# Antibody Fv variants against a Pseudomonadaceae DUF3509 domain-containing protein

The surface covered by the binder consists of a helix, a neighbouring strand and the loops beside them, and it mixes hydrophobic and charged side chains. It belongs to a DUF3509 domain-containing protein from Pseudomonadaceae, and the binder is an antibody Fv. All structures and changes in binding described here are computed, not measured.

Target sequence: MENPFKRISDVFQPDYNVNFCIEKPDGTILLTLTDAAGVAVKRFISASQWRDQQQLEQLITSLHYCLAIERGRELPRDSIAV

Starting Fv sequences: VH: QVQLQESGPGLVKPSETLSLTCTVSGFSISSRSSHWVRQAPGKGLEWLGVISGSGTTYYNTPFTSRLTISVDTSKNQFSLKLSSVTAADTAVYYCARIRSQVFDHWGQGTLVTVSS VL: EIVLTQSPDFQSVTPKEKVTITCRASQSVGIELHWYQQKPDQSPKLLIKHIDELESGIPSRFSGSGSGTDFTLTINSLEAEDAATYYCQQSYNGHLTFGQGTKLEIK

Modelled complex:
Amino acid sequence: MENPFKRISDVFQPDYNVNFCIEKPDGTILLTLTDAAGVAVKRFISASQWRDQQQLEQLITSLHYCLAIERGRELPRDSIAV
Amino acid sequence: QVQLQESGPGLVKPSETLSLTCTVSGFSISSRSSHWVRQAPGKGLEWLGVISGSGTTYYNTPFTSRLTISVDTSKNQFSLKLSSVTAADTAVYYCARIRSQVFDHWGQGTLVTVSS
Amino acid sequence: EIVLTQSPDFQSVTPKEKVTITCRASQSVGIELHWYQQKPDQSPKLLIKHIDELESGIPSRFSGSGSGTDFTLTINSLEAEDAATYYCQQSYNGHLTFGQGTKLEIK
Repeated sequence: MENPFKRISDVFQPDYNVNFCIEKPDGTILLTLTDAAGVAVKRFISASQWRDQQQLEQLITSLHYCLAIERGRELPRDSIAV
Repeated sequence: QVQLQESGPGLVKPSETLSLTCTVSGFSISSRSSHWVRQAPGKGLEWLGVISGSGTTYYNTPFTSRLTISVDTSKNQFSLKLSSVTAADTAVYYCARIRSQVFDHWGQGTLVTVSS
Repeated sequence: EIVLTQSPDFQSVTPKEKVTITCRASQSVGIELHWYQQKPDQSPKLLIKHIDELESGIPSRFSGSGSGTDFTLTINSLEAEDAATYYCQQSYNGHLTFGQGTKLEIK
């Protein structure tokens, strides 16, 4: 499995500042995505979400939807027209 | 002062198209996503969809076949069209701005009644 | 879809009392749970964002708490102007949903 935090950073870092804050010894992480307009997303990530590849990809999909809502940017669906 | 204001016909016949415009002042709609939310009389709030300043849209699942949201950044306006309306589409329609995943500014709302 | 269920649907309350409204999510929404106040014939007004962050200009008698699936809005000393309908909203997965609302009336 790829490093989950690198995976998240690679997806979002071109458009956002990506910040991870360690919350608890149990592996809970606070993710913050920020752009010039301010904080776009704040999300707690559980250890099970970043340790399991399927849950990690579901989290990334959820973040795409939240950014579409917040910024009207990239559509998170599997059929993005060019 | 951030302000959003809905405008459009308050009465629409069944099977026709509901059409509304939101006029925005105090910020550029190109810098934020623009949203439509509705509320049937005596009922709760229902999110309809969003458009970016560049025209990228995302619609709530029940509305994907009937809803069109469009934007005119030169007028700082965005609009809603809902086709094939029925009495179930009678509601107060709000335009709203999102900030950090919350709606921090709303229009005053406009009632649209679907009736013969 | 994430369903938000509020309790109670309606409550008649006396000024100066403590009021508690609950919101239960059908699945975890993390910190993406927010509260709105709506007075009759008015648009909704943001009260609390991300569980417990009070919006600027909102009186300190309002507070939020909870985690995961169970959330609470508290009004510590009810004022007459707090008569309204209150909604929770989640933003976890991009298909924004609202609770059904809780109406507060003053006795």

Residues are numbered sequentially along each chain, not by an antibody numbering scheme. Each mutant is compared with the parent sequence, meaning the best design up to that point.

## Heavy-chain CDR loops

The predicted interface for heavy R32G is about as good as that of the parent sequence, which is retained. The replacement removes a long, positively charged side chain from CDR-H1 and frees the backbone. Neither the starting Fv nor this mutant is placed reliably on the target, so contacts cannot explain the tolerance.

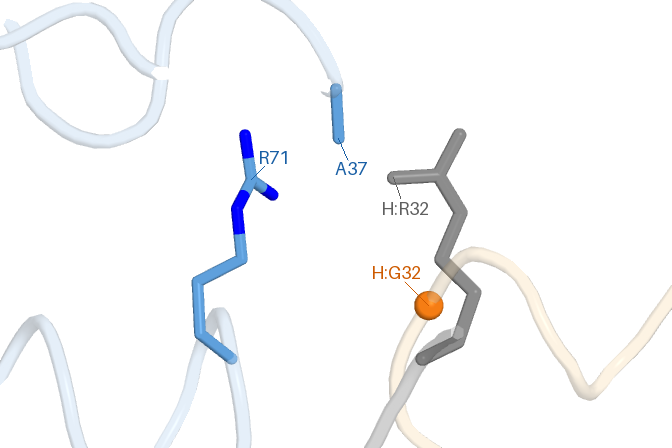
Heavy R32G near target A37 and R71, with the old side chain in gray, the new residue in orange and target residues in blue. Only one of the repeated predictions is pictured each time, with dashes for its possible hydrogen bonds; the text goes by what most predictions agree on, which may be fewer bonds.

According to the model, heavy S52R likely diminishes binding. A small hydroxyl side chain in CDR-H2 gives way to a bulky cation, and the binding mode remains uncertain. The position may have too little room for arginine, or may not suit its charge.

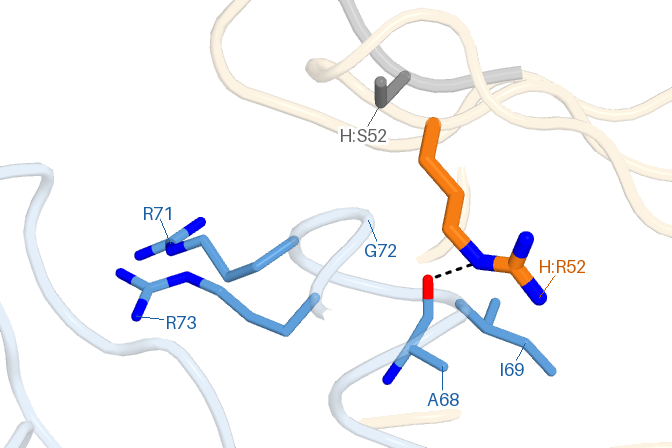
Heavy S52R with target A68, I69, R71, G72 and R73, the old binder superimposed on the new pose.

The Fv with heavy Q101I is a weaker predicted binder than the parent sequence. Isoleucine puts a branched hydrocarbon in CDR-H3 where glutamine offers a flexible amide. Lost hydrogen-bonding capacity is a plausible cause, although neither complex is defined well enough to identify a partner.

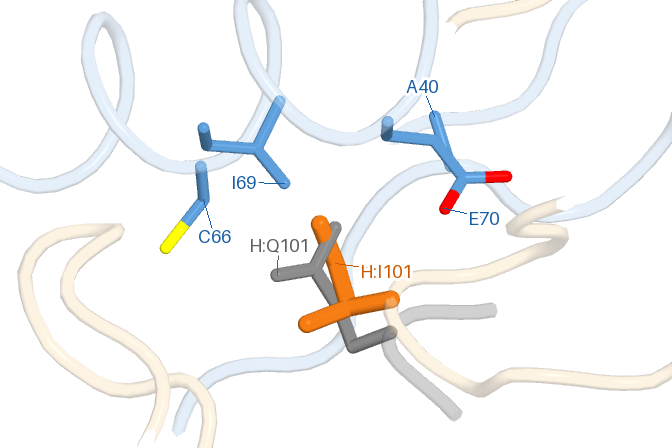
Heavy Q101I with target A40, C66, I69 and E70.

For heavy Y58H, the computed interface is likely on a par with that of the parent sequence. This mutant does adopt a well-defined pose, in which the CDR-H2 histidine rests against target L75. A smaller aromatic ring appears acceptable here, but it brings no overall advantage and tyrosine is kept.

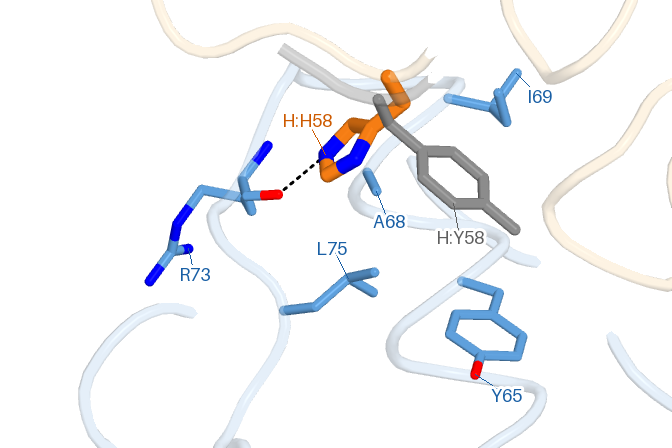
Heavy Y58H with target Y65, A68, I69, R73 and L75.

## CDR-L3 and CDR-H3

The model indicates that light N93T likely weakens binding. Both residues are small, neutral and polar, but threonine lacks the amide and branches next to the CDR-L3 backbone. Either difference could matter, and there is no dependable structure to distinguish them.

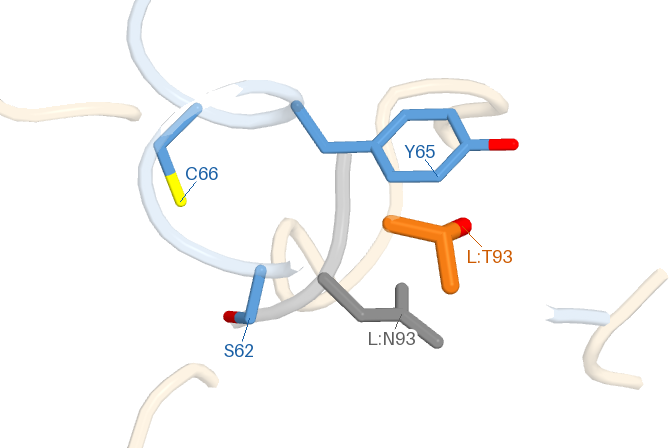
Light N93T with target S62, Y65 and C66.

Heavy Q101N gives a binder expected to be weaker than the parent sequence. Asparagine preserves the CDR-H3 amide but holds it one methylene closer to the backbone. The contacts are unresolved, yet the result suggests that an amide is not sufficient and that its reach also matters.

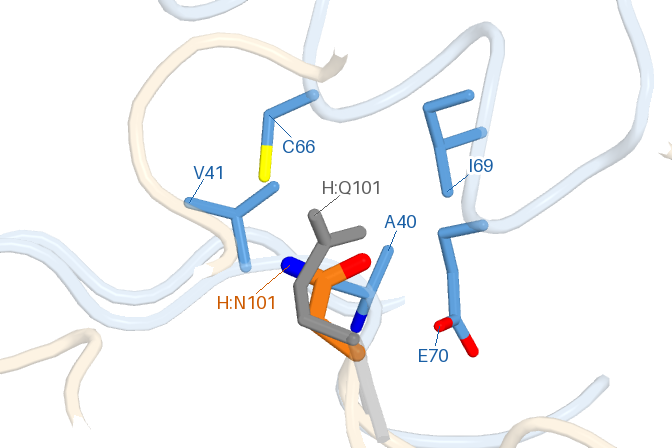
Heavy Q101N with target A40, V41, C66, I69 and E70.

The modelled interface for heavy I98T is likely worse than that of the parent sequence. Threonine keeps the branched shape near the base of CDR-H3 while being smaller and more polar. The missing hydrophobic bulk might support the loop or meet the target, but the uncertain pose leaves this open.

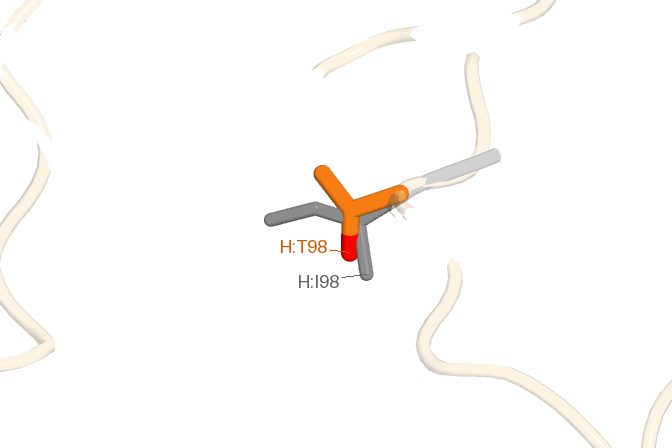
Heavy I98T, the old binder superimposed on the new pose, with no target residue near enough to draw.

By the model's estimate, heavy Q101S likely reduces binding. Serine can donate and accept hydrogen bonds, but only close to the backbone. Although no reliable contacts are available, the isoleucine, asparagine and serine mutants together suggest that this position needs both the length and the polar tip of glutamine.

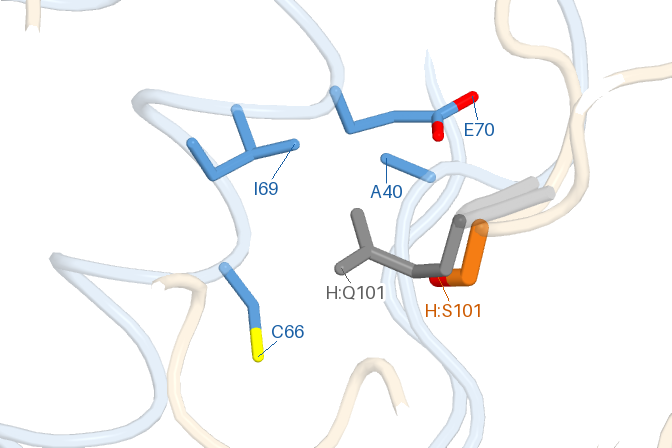
Heavy Q101S with target A40, C66, I69 and E70.

The Fv carrying light S91Y is predicted to bind less well than the parent sequence. A large aromatic ring replaces a small side chain in a part of CDR-L3 that, in antibodies generally, lies close to CDR-H3. Crowding is one possible reason, though the model settles on no clear arrangement of the complex.

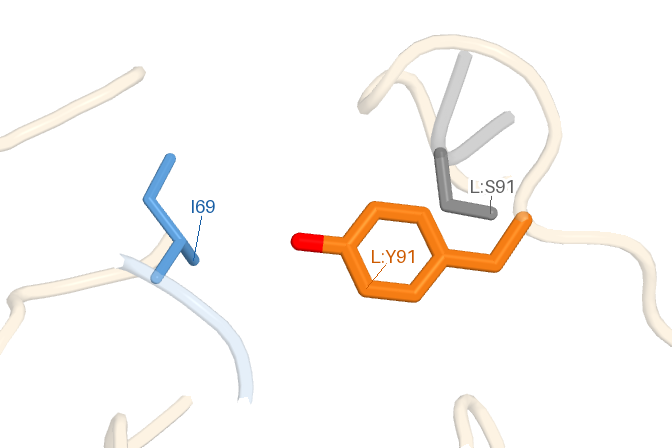
Light S91Y with target I69.

With light Y92K, the computed interface likely falls below that of the parent sequence. CDR-L3 loses a broad aromatic face and a hydroxyl, and gains a flexible, positively charged chain. The pose is again undetermined, so the cost of removing the ring cannot be separated from that of adding the charge.

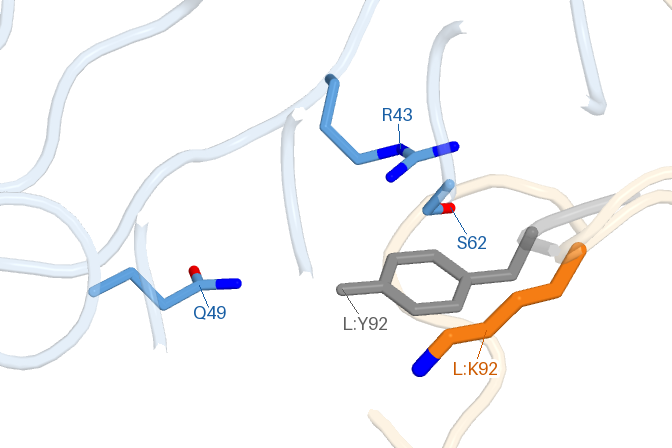
Light Y92K with target R43, Q49 and S62.

## Heavy-chain loops and the end of the target helix

According to the model, heavy T56N likely enhances binding, and this mutant becomes the parent sequence. The complex now has a well-defined pose, with the CDR-H2 asparagine just grazing target G72 in the loop after the helix. So marginal a contact hardly explains the gain. An unbranched residue may let CDR-H2 sit more comfortably beside the exposed backbone of that glycine.

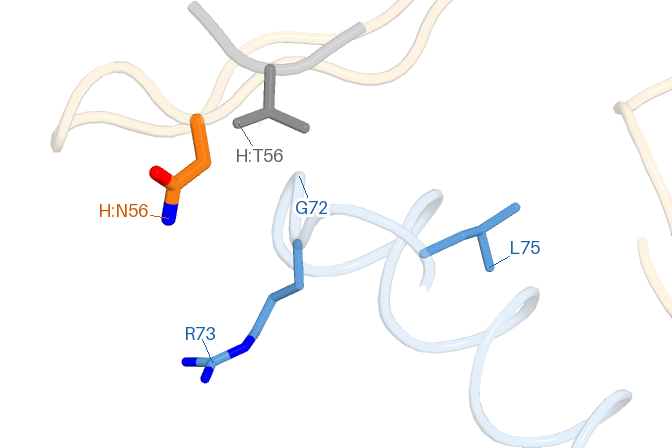
Heavy T56N with target G72, R73 and L75.

Heavy Q101W yields a far weaker predicted binder than the parent sequence. In the parent, the glutamine lies against target C66 and I69 and hydrogen bonds to the backbone of target C66, while both its side chain and its backbone bond to target E70. With tryptophan, the Fv can no longer be placed with confidence. The rigid indole probably cannot fit this site or reproduce the bonds of the amide.

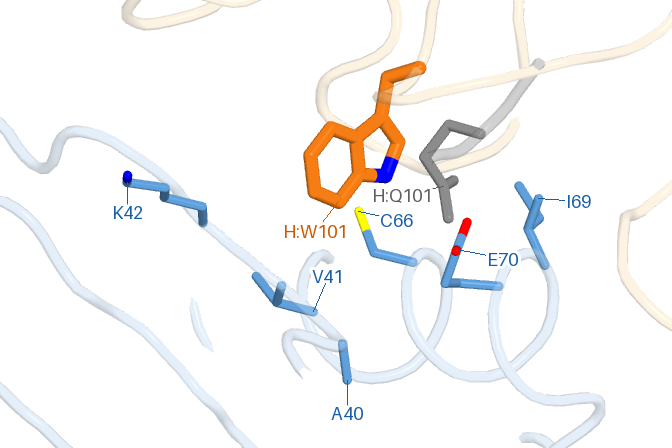
Heavy Q101W with target A40, V41, K42, C66, I69 and E70.

The predicted interface for heavy S100V is likely better than that of the parent sequence, and the replacement is carried forward. Serine contributes only a hydrogen bond from its backbone to target E70. Valine preserves that bond and adds hydrophobic contact with target V39, just before the strand. This packing apparently outweighs the loss, elsewhere, of a hydrogen bond between the backbone of light Y92 and target S62.

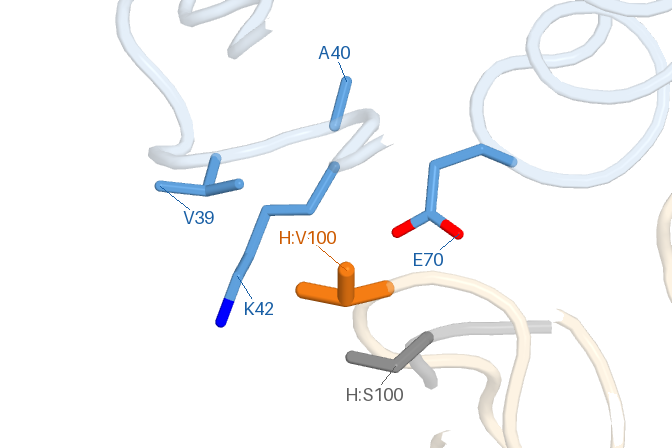
Heavy S100V with target V39, A40, K42 and E70.

The model suggests that heavy R99Q leaves binding essentially unchanged, so arginine stays. At this CDR-H3 position, both arginine and glutamine only brush target E70. Despite their opposite charges, the arginine and the glutamate form no salt bridge, which may be why a neutral residue serves about as well.

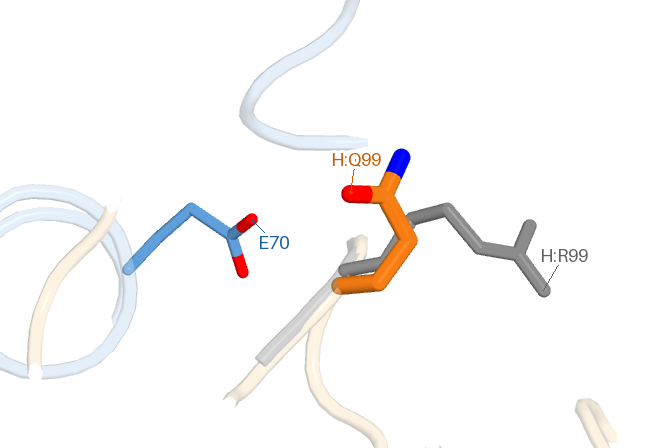
Heavy R99Q with target E70.

The Fv with heavy S33I is expected to be a weaker binder than the parent sequence. The CDR-H1 serine hydrogen bonds to the backbone of target I69 and E70 and sits against target R71. Isoleucine touches target E70 and R71 but makes neither bond. The last turn of a helix exposes carbonyl groups that lack partners, and a small hydroxyl probably suits them better than added hydrocarbon does.

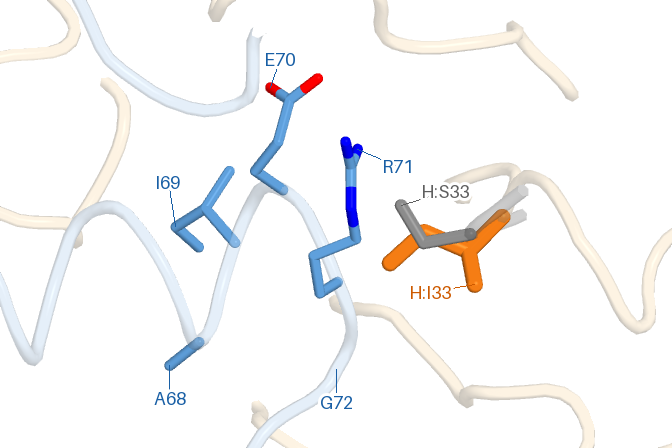
Heavy S33I with target A68, I69, E70, R71 and G72.

## Light-chain loops, CDR-H3 and the target strand

For light I51A, the modelled interface is likely far better than that of the parent sequence, and the replacement is kept. Neither residue at this CDR-L2 position makes a persistent contact with the target, and the differences appear elsewhere. Heavy Q101 gives up its side-chain bond to target E70 and its bond to the target C66 backbone, and instead meets target V41 and bonds to the backbone of target K42. Light E32 also gains packing against target R43. The effect therefore seems indirect, with the smaller side chain perhaps allowing nearby loops to settle against the strand.

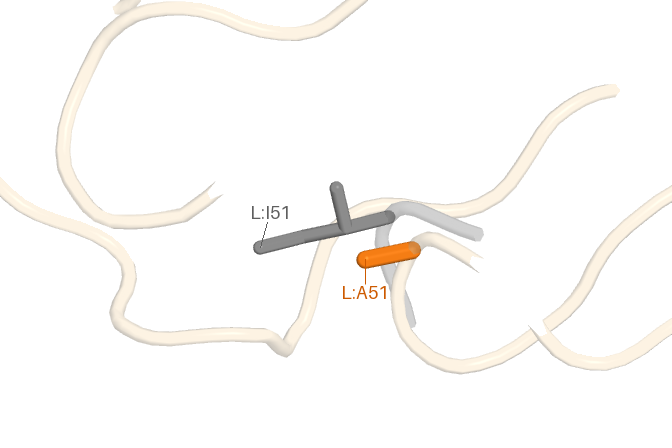
Light I51A, with no target residue near enough to draw.

By the model's account, light N93D likely diminishes binding sharply. Asparagine rests against target S62 on the helix, whereas aspartate makes only glancing contact with target I69. The contacts of heavy Q101 with target V41 and K42 disappear, as does the packing of light E32 against target R43. Because the two side chains are nearly the same size, the added charge or the lost amide is the probable cause. The earlier decline with neutral threonine points to a preference for the amide itself.

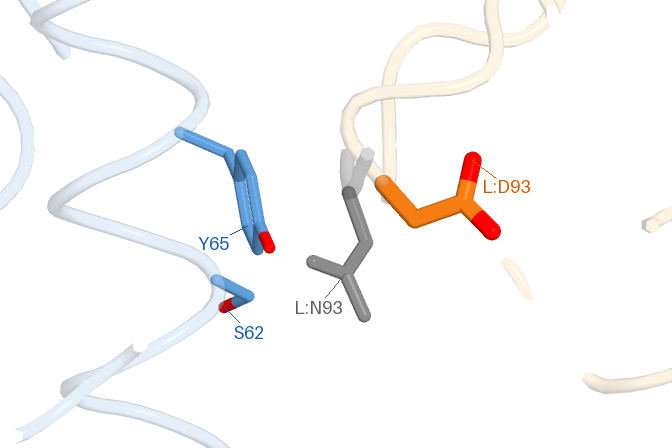
Light N93D with target S62 and Y65.

Heavy Q101D produces a much weaker predicted binder than the parent sequence. Glutamine spans strand and helix, touching target V41 and C66, bonding to the target K42 backbone and using its own backbone to bond to target E70. Aspartate merely skims target R43 and F44, and the pose shifts. Heavy S33 loses its bond to the target E70 backbone and its contact with target R71, and heavy H35 loses its bond to the target I69 backbone. A short carboxylate presumably lacks the reach and donor capacity of glutamine, consistent with the other replacements here.

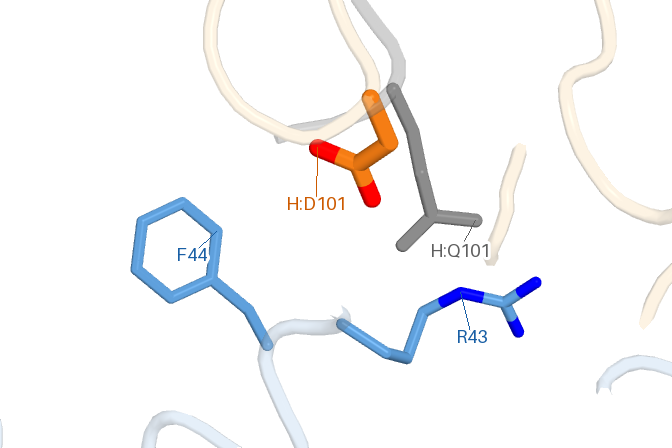
Heavy Q101D with target R43 and F44, the old binder superimposed on the new pose.

## The whole interface

The best design combines heavy T56N/S100V with light I51A and is predicted to bind far better than the starting Fv, in a confidently modelled pose.

Final Fv sequences: VH: QVQLQESGPGLVKPSETLSLTCTVSGFSISSRSSHWVRQAPGKGLEWLGVISGSGNTYYNTPFTSRLTISVDTSKNQFSLKLSSVTAADTAVYYCARIRVQVFDHWGQGTLVTVSS VL: EIVLTQSPDFQSVTPKEKVTITCRASQSVGIELHWYQQKPDQSPKLLIKHADELESGIPSRFSGSGSGTDFTLTINSLEAEDAATYYCQQSYNGHLTFGQGTKLEIK

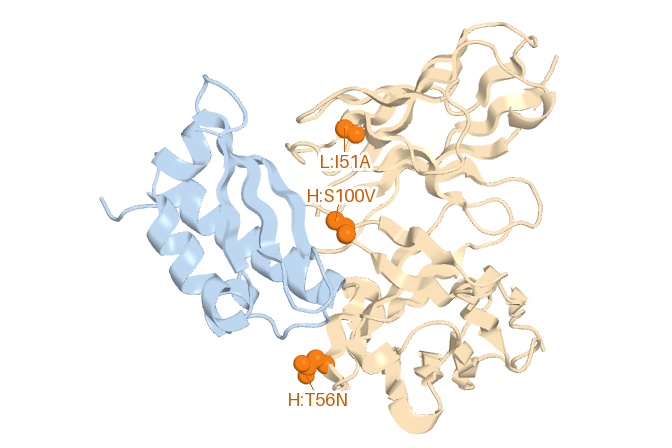
The whole final complex, with the target in pale blue, the binder in pale orange and side chains that differ from the start as orange spheres.

The predictions favor a binder that engages helix and strand together, with glutamine at heavy 101 bridging the two. At the end of the helix, they favor polar side chains that bond to the target backbone: heavy S33 to target I69 and E70, heavy H35 to target I69 and, in the final complex, heavy N56 to target G72.

Nonpolar packing surrounds these bonds. Heavy W47, heavy Y58 and light L96 gather around target I69, and heavy Y58 also covers target Y65, A68 and L75. Heavy I98 lies against target E70, heavy V100 against target V39, and light I31 against target F44.

Along the strand, acidic light-chain residues complement the target's positive charges. Light E32 forms a salt bridge with target R43, and light E53 with target K42, although neither is tested by replacement. Light Y92 packs against target R43 and hydrogen bonds to it and to target Q49, while light N93 supplies a neutral amide beside target S62.

The predictions also favor small residues at light 51, light 91 and heavy 52. They disfavor a hydrophobic residue at heavy 33, threonine at heavy 98, lysine at light 92, threonine or aspartate at light 93, and every tested departure from glutamine at heavy 101, especially the bulky and the acidic one.